A phenylalanine sits on a strand of our target, a thioesterase domain-containing protein from Minwuia, beside a glycine-rich loop. Facing it is a helical minibinder of 73 residues.

Target sequence: MIRNEIRATPIFSDHMPIRVVEKANGRYVLETEFSDYHLNAAGSVHGGMLSAFLDCGLAGGGASAVDDGRGKYGVTMTMTVNFVREARPGLLRCEAVVIGGGRATKFVEAKLYDDGPGAVATASGAVRVIDL

Starting binder: MSLAEEARQIAKEIAEEAAELPDTPEGREERENTKEDLESLLKALEEAEEEGDEEMIKRIIIFLKMVAKIMNN

This is the structural model for those sequences.
């Protein structure tokens, strides 16, 4: 059970708890709640928090593409983030899709959505997948 | 040069650089990983070309550049 979620560490268990809401057919969808704790001075969700959430989607998405039930771990080797617009606090959704890759590296894209129109941020990444 | 030709040129340069990796266990593993990565991306490139999907070709070029970056680390 724990192996199908983001590994519990203080930042994810205490400060940005993430829930996997879809893991099938090359899609990996996460949700989290961003509150006042996560905002920048202007009242939008901090770009660093958006980037951390995107990274969870990329790494988890890459690992889930090769999941054989024994638990896989994704390590993001590089990522590019585009911040499209300011994100509102509240429930945010990260949708990740594997585009390609061999057995060791997955190429993954992710988009973040708040309750407004369109994506607030996007990312592309190369994820190295390892056994635990 | 078309986007697809650009993608193939980048892939060729990566393959040439991978051939220069040292003959160590780490170098052999990285060459093998790079070869698989390139095969996957070139297959996706062929499919994108057949569909006329220029946006996918641009995304593939981004991933090819990521392969080059990983190999040089």
């Amino acid at each position: 059970m724990i192996r199908n979620e983001i590994r519990a560490t203080p930042i994810f268990s205490d400060h940005m708890p993430i829930r996997v809401v879809e893991k099938a057919n090359g899609r990996y969808v996460l949700e989290t709640e961003f509150s006042d704790y996560h905002l920048n001075a202007a009242g939008s969700v901090h770009g660093g928090m958006l980037s951390a959430f995107l990274d969870c989607g990329l790494a988890g998405g890459g690992a889930s593409a090769v999941d054989d039930g024994r638990g896989k771990y994704g390590v993001t080797m590089t990522m590019t983030v585009n911040f499209v617009r300011e994100a509102r606090p509240g429930l945010l959704r990260c949708e990740a899709v594997v585009i390609g890759g061999g057995r060791a590296t997955k190429f993954v894209e992710a988009k973040l959505y708040d309750d407004g129109p369109g994506a607030v941020a996007t990312a592309s990444g190369a994820v190295r997948v390892i056994d635990l | 040069m078309s986007l697809a030709e650009e993608a193939r040129q980048i892939a060729k340069e990566i393959a040439e650089e991978a051939a220069e990796l040292p003959d160590t266990p780490e170098g052999r593993e990285e060459r093998e990983n790079t070869k698989e990565d390139l095969e996957s991306l070139l297959k996706a490139l062929e499919e994108a070309e057949e569909e006329g999907d220029e946006e996918m070709i641009k995304r593939i070029i981004i991933f090819l550049k990521m392969v080059a970056k990983i190999m040089n680390n």

That phenylalanine is Phe107. Residues numbered 77 and up below are the target's, and lower numbers are the binder's. Every structure and binding effect here comes from computer prediction, with nothing measured. Each mutant is built on, and compared with, the best design so far, called the parent sequence.

## Positions 37, 59 and 63

Binder Asp37, on helix 2, hydrogen-bonds to target Thr105. On helix 3, Arg59 forms a salt bridge with Glu109, and Phe63 rests on Ile99, Phe107, Glu109 and Ser124. Does Asp37Glu/Arg59Leu/Phe63Trp compromise binding?

Yes, predicted binding weakens, and no reliable complex emerges. Leucine cannot pair with an acid, and the other two side chains may be too large.

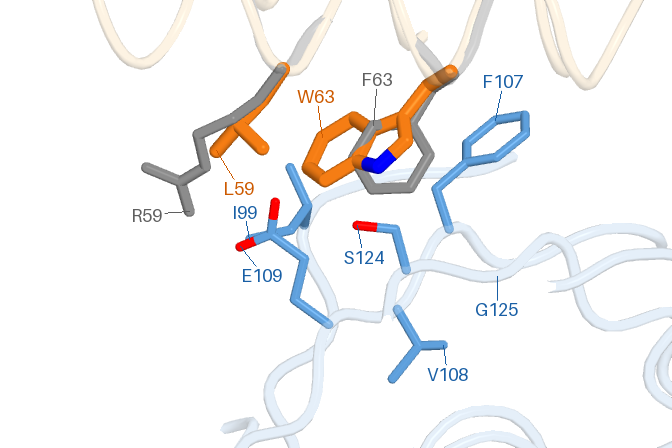
Phe63Trp and Arg59Leu on the parent's pose near Ile99, Phe107 and Glu109, with old side chains gray, new ones orange and target residues blue. Each close-up shows one of several predicted models, with close polar atoms joined by dashes; a bond that most other predictions lack is treated as absent in the text.

## Along the glycine loop

Glu36, on helix 2, binds both the charge and the backbone of target Arg103. Ser40 hydrogen-bonds to the Gly101 backbone, and Arg59 pairs with Glu109. Is binding gained or reduced with Glu36Asp/Ser40Lys/Arg59Met?

Sharply reduced, in the prediction, with the binder's position left uncertain. Aspartate may fall short of Arg103, lysine may crowd the loop, and methionine has no charge.

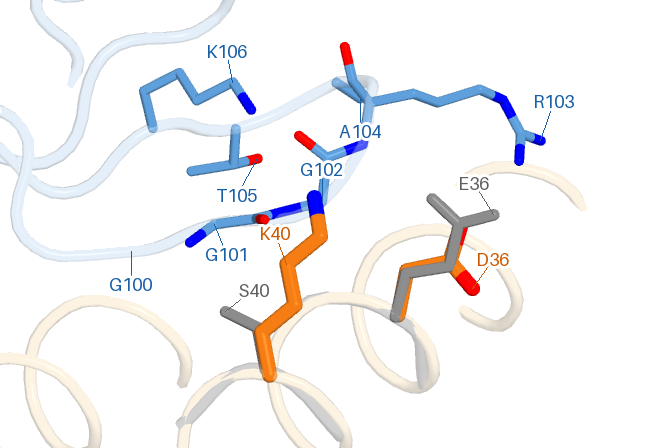
Ser40Lys and Glu36Asp on the parent's pose, beside Gly101, Gly102 and Arg103.

## Rings around Phe107

Leu41, on helix 2, and Phe63 both lean on target Phe107. True or false: Leu41Phe/Phe63Tyr strengthens binding.

False; predicted binding is far weaker, with no trustworthy docking. Both edits are chemically modest, and the contacts don't explain the drop.

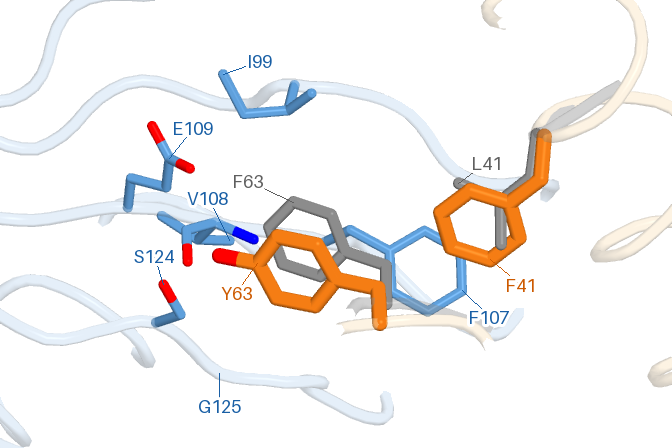
Phe63Tyr and Leu41Phe on the parent's pose, near Ile99, Phe107 and Glu109.

## Facing Arg103

Glu32 and Glu36, both on helix 2, form salt bridges with target Arg103. Is Glu32Tyr/Glu36Arg likely to hurt the interaction?

Yes, it is expected to hurt badly, and the binder finds no clear seat. Removing both acids and setting one arginine against another probably replaces attraction with repulsion.

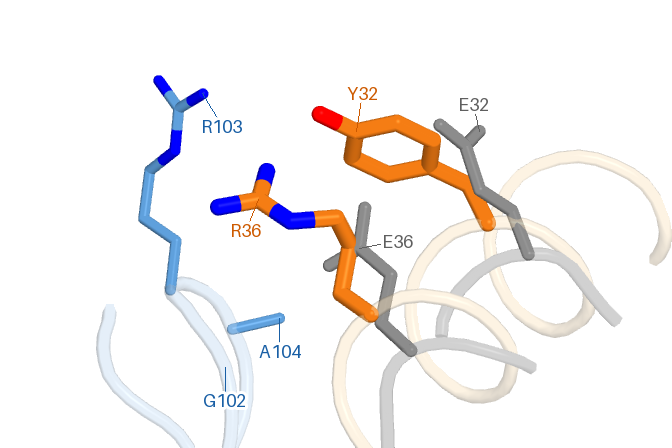
Glu36Arg and Glu32Tyr beside Gly102, Arg103 and Ala104.

## A valine and two glutamines

Glu36 holds target Arg103, Phe63 covers Ile99 and Phe107, and Ile70, late in helix 3, touches Met77. Is Glu36Val/Phe63Gln/Ile70Gln better, worse or the same as the parent sequence?

Much worse, as modelled, with no dependable placement. Valine cannot make a salt bridge, and polar glutamines likely cover a greasy surface poorly.

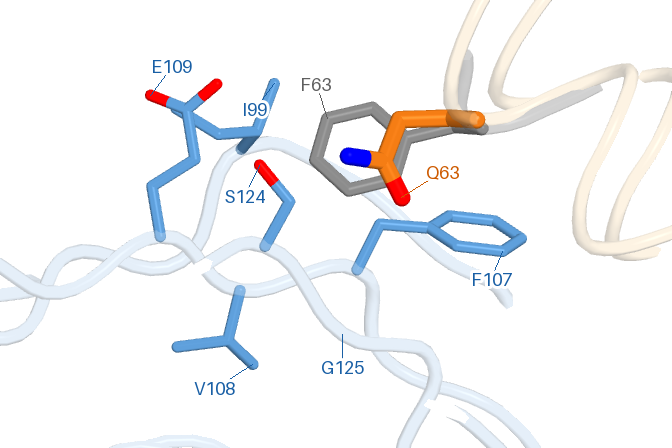
Phe63Gln on the parent's pose, facing Ile99, Phe107 and Ser124.

## Positions 36 and 66

Met66, on helix 3, stretches across target Thr78, Met79, Ser124, Gly125 and Ala126, while Glu36 pairs with Arg103. Does Glu36Gln/Met66Thr compromise binding?

Yes, severely in the prediction, which yields no convincing complex. Glutamine has glutamate's shape without its charge, and threonine probably cannot span the same patch as methionine.

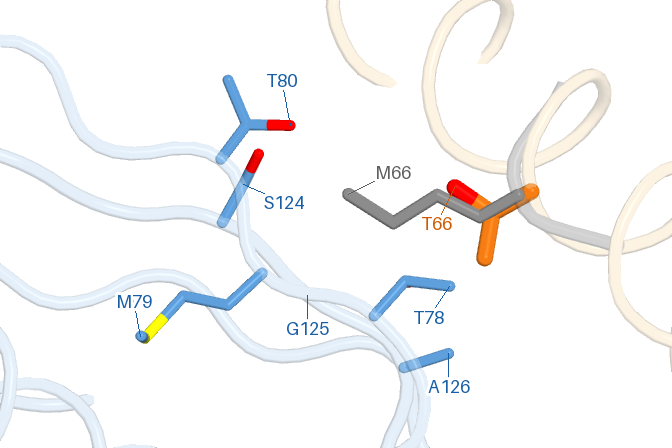
Met66Thr near Thr78, Met79, Ser124, Gly125 and Ala126.

## Two charge reversals

Glu6, on helix 1, has no steady target contact. Lys69, on helix 3, hydrogen-bonds to target Thr78. Is binding gained or reduced with Glu6Arg/Lys69Glu?

Gained, by prediction, and this becomes the parent sequence. Arg6 stays out of contact and Glu69 only grazes Thr78. Elsewhere, Asp37 moves its hydrogen bond from Thr105 to the Gly102 backbone, Met56 meets Ile99, and Arg59 settles against Glu109. A small shift in seating may be responsible, though the edited residues' own contacts don't explain the gain.

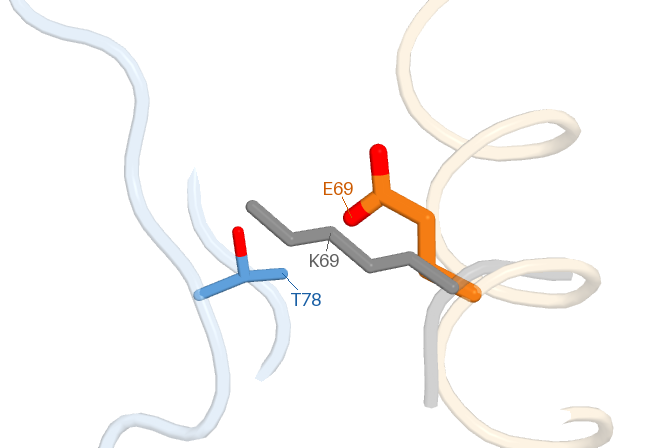
Lys69Glu beside target Thr78.

## Positions 41, 44 and 63

Leu41 rests on target Phe107, Ala44 on helix 2 hardly reaches Ile99, and Phe63 lies across both and neighbors including Glu109. True or false: Leu41Phe/Ala44Leu/Phe63Tyr strengthens binding.

True, predicted binding improves greatly, and all three edits are carried forward. Phe41 covers Gly100 as well as Phe107, Leu44 packs against Ile99, and Tyr63 adds a hydrogen bond to Glu109. Met66 reaches Phe107, Ile70 reaches Thr105, and Glu30 pairs with Arg128, although Met56 leaves Ile99.

Glycine has no side chain, which plausibly leaves room for the new ring. Yet the same two aromatic edits fared badly earlier, so they seem to depend on context: Leu44, the inherited Arg6 and Glu69, or some combination.

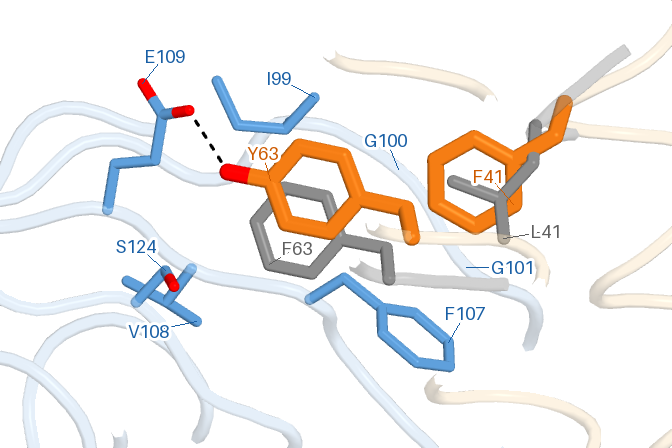
Phe63Tyr and Leu41Phe among Ile99, Gly100, Phe107 and Glu109.

## A hydroxyl at 41

Phe41 now lies on target Gly100 and Phe107, while Glu36 and Arg59 pair with Arg103 and Glu109. Is Glu36Arg/Phe41Tyr/Arg59Ile likely to hurt?

Yes, a steep loss is predicted, and the docking becomes unreliable. Neither salt bridge can form, and the added hydroxyl may lack a partner.

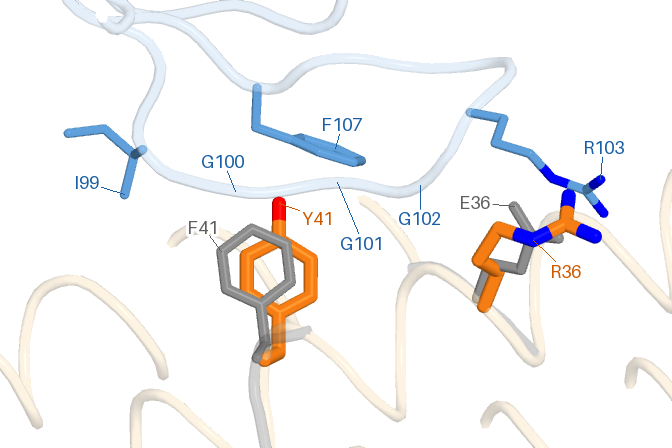
Phe41Tyr and Glu36Arg on the parent's pose, near Gly100, Arg103 and Phe107.

## Positions 37, 41 and 59

Asp37 bonds to the target's Gly102 backbone, Phe41 covers Phe107, and Arg59 meets Glu109. Is Asp37Glu/Phe41Ser/Arg59Gly better, worse or the same?

Far worse, computationally, with no settled binding position. Serine gives up the ring's packing, glycine loses the charge and may loosen helix 3, and glutamate may overshoot the loop.

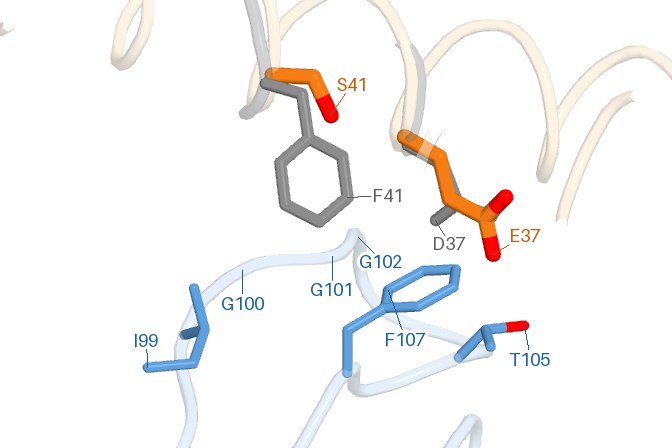
Asp37Glu and Phe41Ser on the parent's pose, near Gly100, Gly102 and Phe107.

## Three turns of helix 2

Asn33 skims target Ala104 and Arg128, Asp37 bonds to Gly102, and Phe41 covers Gly100 and Phe107. Does Asn33Glu/Asp37Asn/Phe41Leu compromise binding?

Yes, predicted binding falls. Glu33 packs against Ala104 and pairs with Arg128, but Glu30 loses its own bridge there. Asn37 keeps the backbone bond, while Leu41 touches only Phe107. Met66 also leaves Phe107 and Ile70 leaves Thr105, so thinner packing may be the cost.

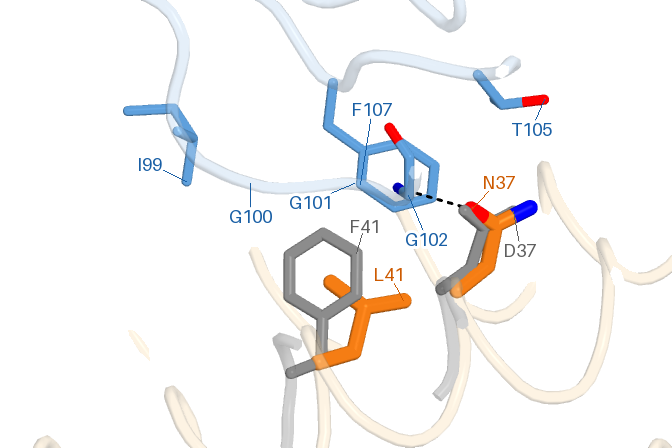
Asp37Asn and Phe41Leu near Gly100, Gly102 and Phe107.

## Positions 40, 41 and 70

Ser40 bonds to target Gly101, Phe41 covers Gly100 and Phe107, and Ile70 contacts Met77, Thr105, Phe107 and Ala126. Is binding gained or reduced with Ser40Asn/Phe41Glu/Ile70Gln?

Heavily reduced, in the prediction, and no firm pose remains. Burying an acid and an amide against nonpolar surface is probably expensive, since both must shed water.

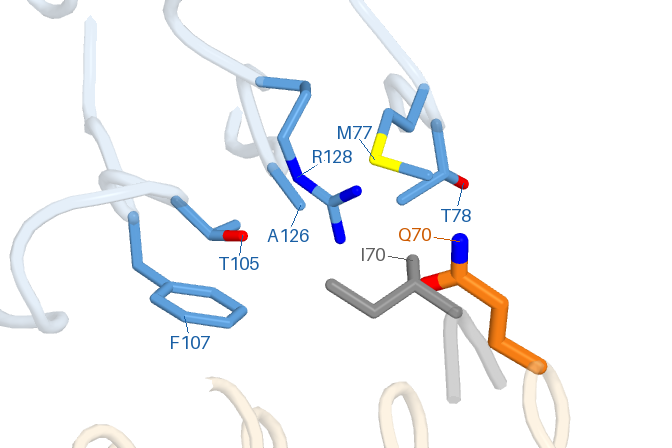
Ile70Gln on the parent's pose, near Met77, Thr105, Phe107 and Ala126.

## A proline in helix 2

Asp37 bonds to target Gly102, Tyr63 covers Ile99 and Phe107 and bonds to Glu109, and the terminal Asn73 brushes Met77. True or false: Asp37Pro/Tyr63Val/Asn73Asp strengthens binding.

False; computed binding is much weaker and the placement doubtful. Proline may kink the helix, and valine has neither tyrosine's reach nor its hydroxyl.

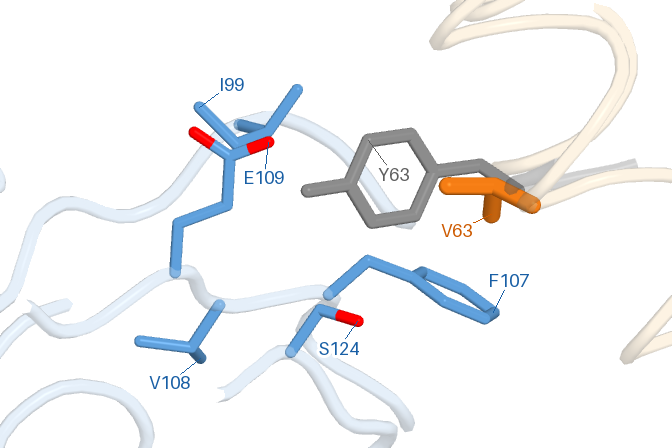
Tyr63Val on the parent's pose, facing Ile99, Phe107 and Glu109.

## Positions 41 and 56

Phe41 sits on target Gly100 and Phe107, while Met56, on helix 3, only grazes Ile99. Is Phe41Asn/Met56Ser likely to hurt?

Yes, it is expected to hurt greatly, leaving no credible complex. Losing the ring seems the likelier cause, though Met56 could also support the binder's fold.

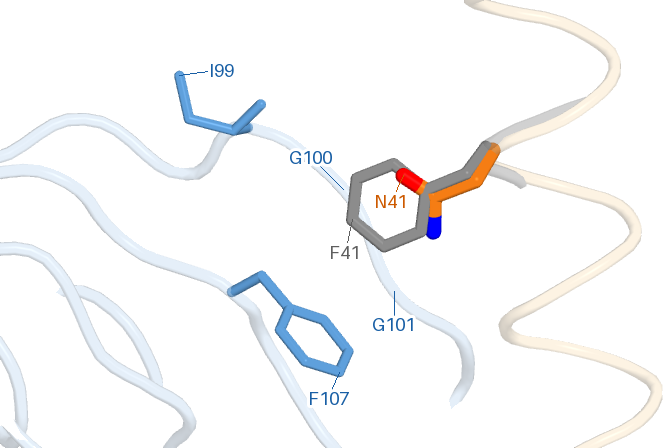
Phe41Asn on the parent's pose, near Ile99, Gly100 and Phe107.

## Near Ile99 and Glu109

Leu44 packs against target Ile99, and Arg59 pairs with Glu109. Is Leu44Met/Arg59Gln better, worse or the same?

Far worse, as predicted, with the binding position unresolved. Glutamine cannot replace the charge pair, and flexible methionine may fit less snugly than leucine.

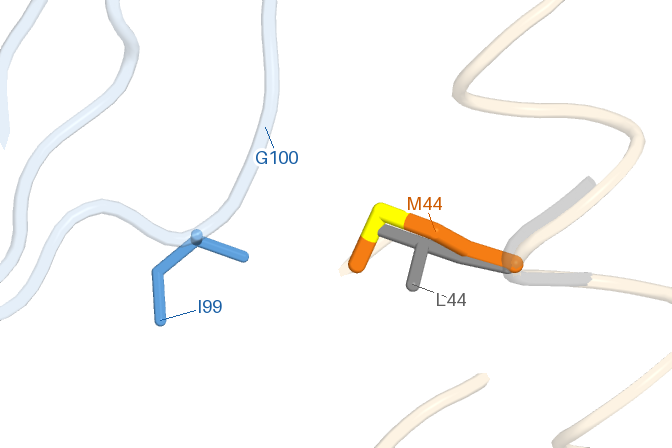
Leu44Met on the parent's pose, beside Ile99 and Gly100.

## Positions 46, 58 and 62

Glu46 on helix 2, and Lys58 and Ile62 on helix 3, make no lasting target contact. Does Glu46Lys/Lys58Glu/Ile62Thr compromise binding?

It doesn't; predicted binding strengthens, and this becomes the parent sequence. The new side chains also stay clear of the target, so contacts don't explain the gain. An effect on the binder's own helices is possible.

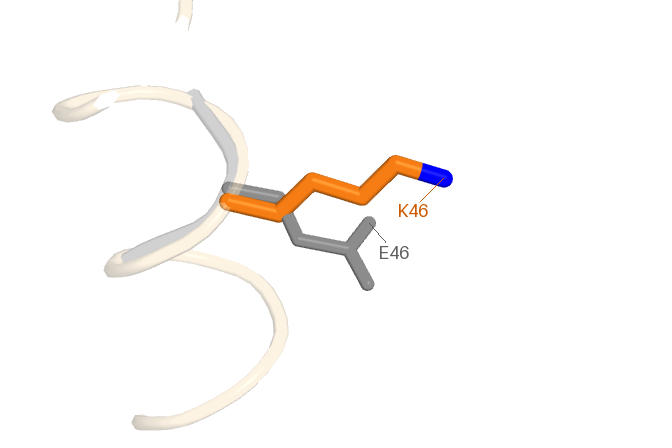
Glu46Lys, with no target residue close enough to draw.

## Positions 37 and 41

Asp37 bonds to target Gly102 and touches Phe107, while Phe41 covers Gly100 and Phe107. Is binding gained or reduced with Asp37Asn/Phe41Leu?

Reduced, in the prediction. Asn37 keeps the backbone bond and touches Thr105, but Leu41 misses Gly100, and Met66 and Ile70 both leave Phe107. New hydrogen bonds from Tyr63 to the Val108 backbone and from Glu69 to Thr78 apparently don't compensate. This pair therefore costs even without Asn33Glu, perhaps through looser packing, perhaps through the lost charge.

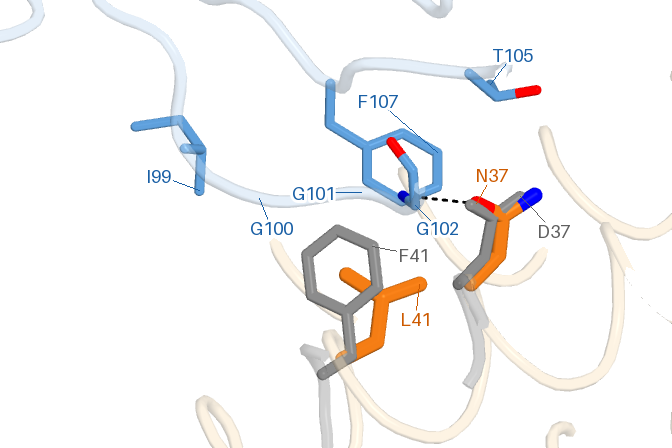
Asp37Asn and Phe41Leu beside Gly100, Gly102, Thr105 and Phe107.

## Positions 36, 37 and 44

Glu36 grips target Arg103, Asp37 bonds to Gly102, and Leu44 now only brushes Ile99. True or false: Glu36Lys/Asp37Ser/Leu44Met strengthens binding.

False; predicted binding drops a long way. Lys36 loses Arg103 and merely skims Gly102, Ser37 touches Phe107 without the backbone bond, and Met44 still only brushes Ile99. Letting go of the loop is the likely reason.

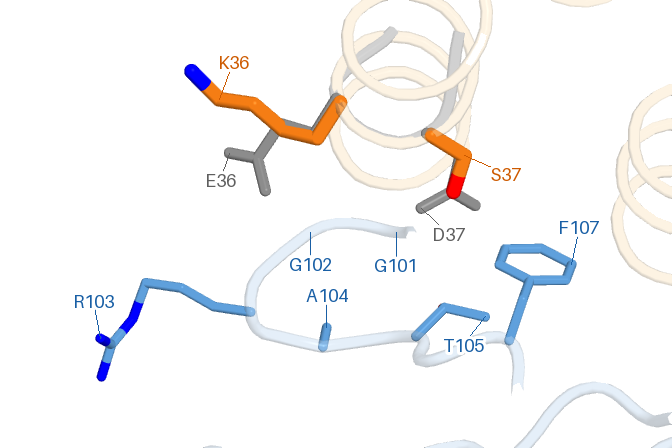
Asp37Ser and Glu36Lys near Gly102, Arg103 and Phe107.

## What the target wants

The best design overall is the Glu46Lys/Lys58Glu/Ile62Thr mutant, which also inherits Glu6Arg/Lys69Glu and Leu41Phe/Ala44Leu/Phe63Tyr. Its modelled interface is confident, and it is predicted to bind far better than the start.

Final binder: MSLAERARQIAKEIAEEAAELPDTPEGREERENTKEDLESFLKLLKEAEEEGDEEMIERIITYLKMVAEIMNN

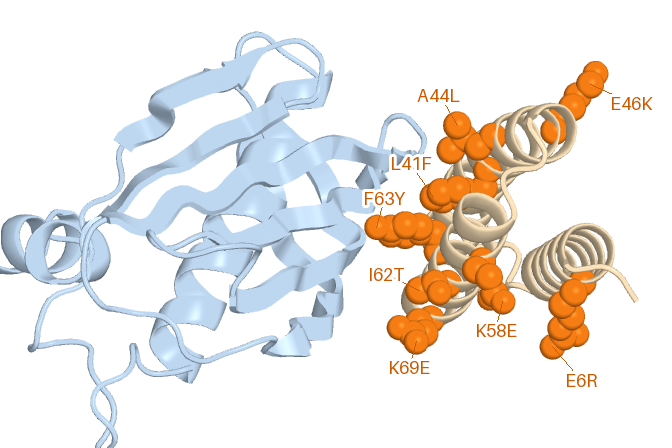
The final complex, with the target pale blue, the binder pale orange and side chains that differ from the start as orange spheres.

The predictions favor a hydrophobic cluster around target Phe107, made of binder Phe41, Tyr63, Met66, Val67 and Ile70. Position 41 suits a plain aromatic ring that also covers Gly100, and position 63 a ring whose hydroxyl reaches Glu109. Both rings succeeded only alongside Leu44, Arg6 and Glu69. Positions 66 and 70 appear to need enough nonpolar bulk to reach the neighboring strands.

Around that cluster, the predictions favor short polar side chains, Asp37 and Ser40, bonded to the glycine loop's backbone. They also favor opposite charges: Glu36 for Arg103, Arg59 for Glu109 and Glu30 for Arg128. Every mutant that replaced Glu36 or Arg59 fared worse, though always with other edits present, so individual blame remains an inference. On that evidence, avoid positive charge facing Arg103, an uncharged residue at 59, and small or strongly polar side chains in the cluster around Phe107.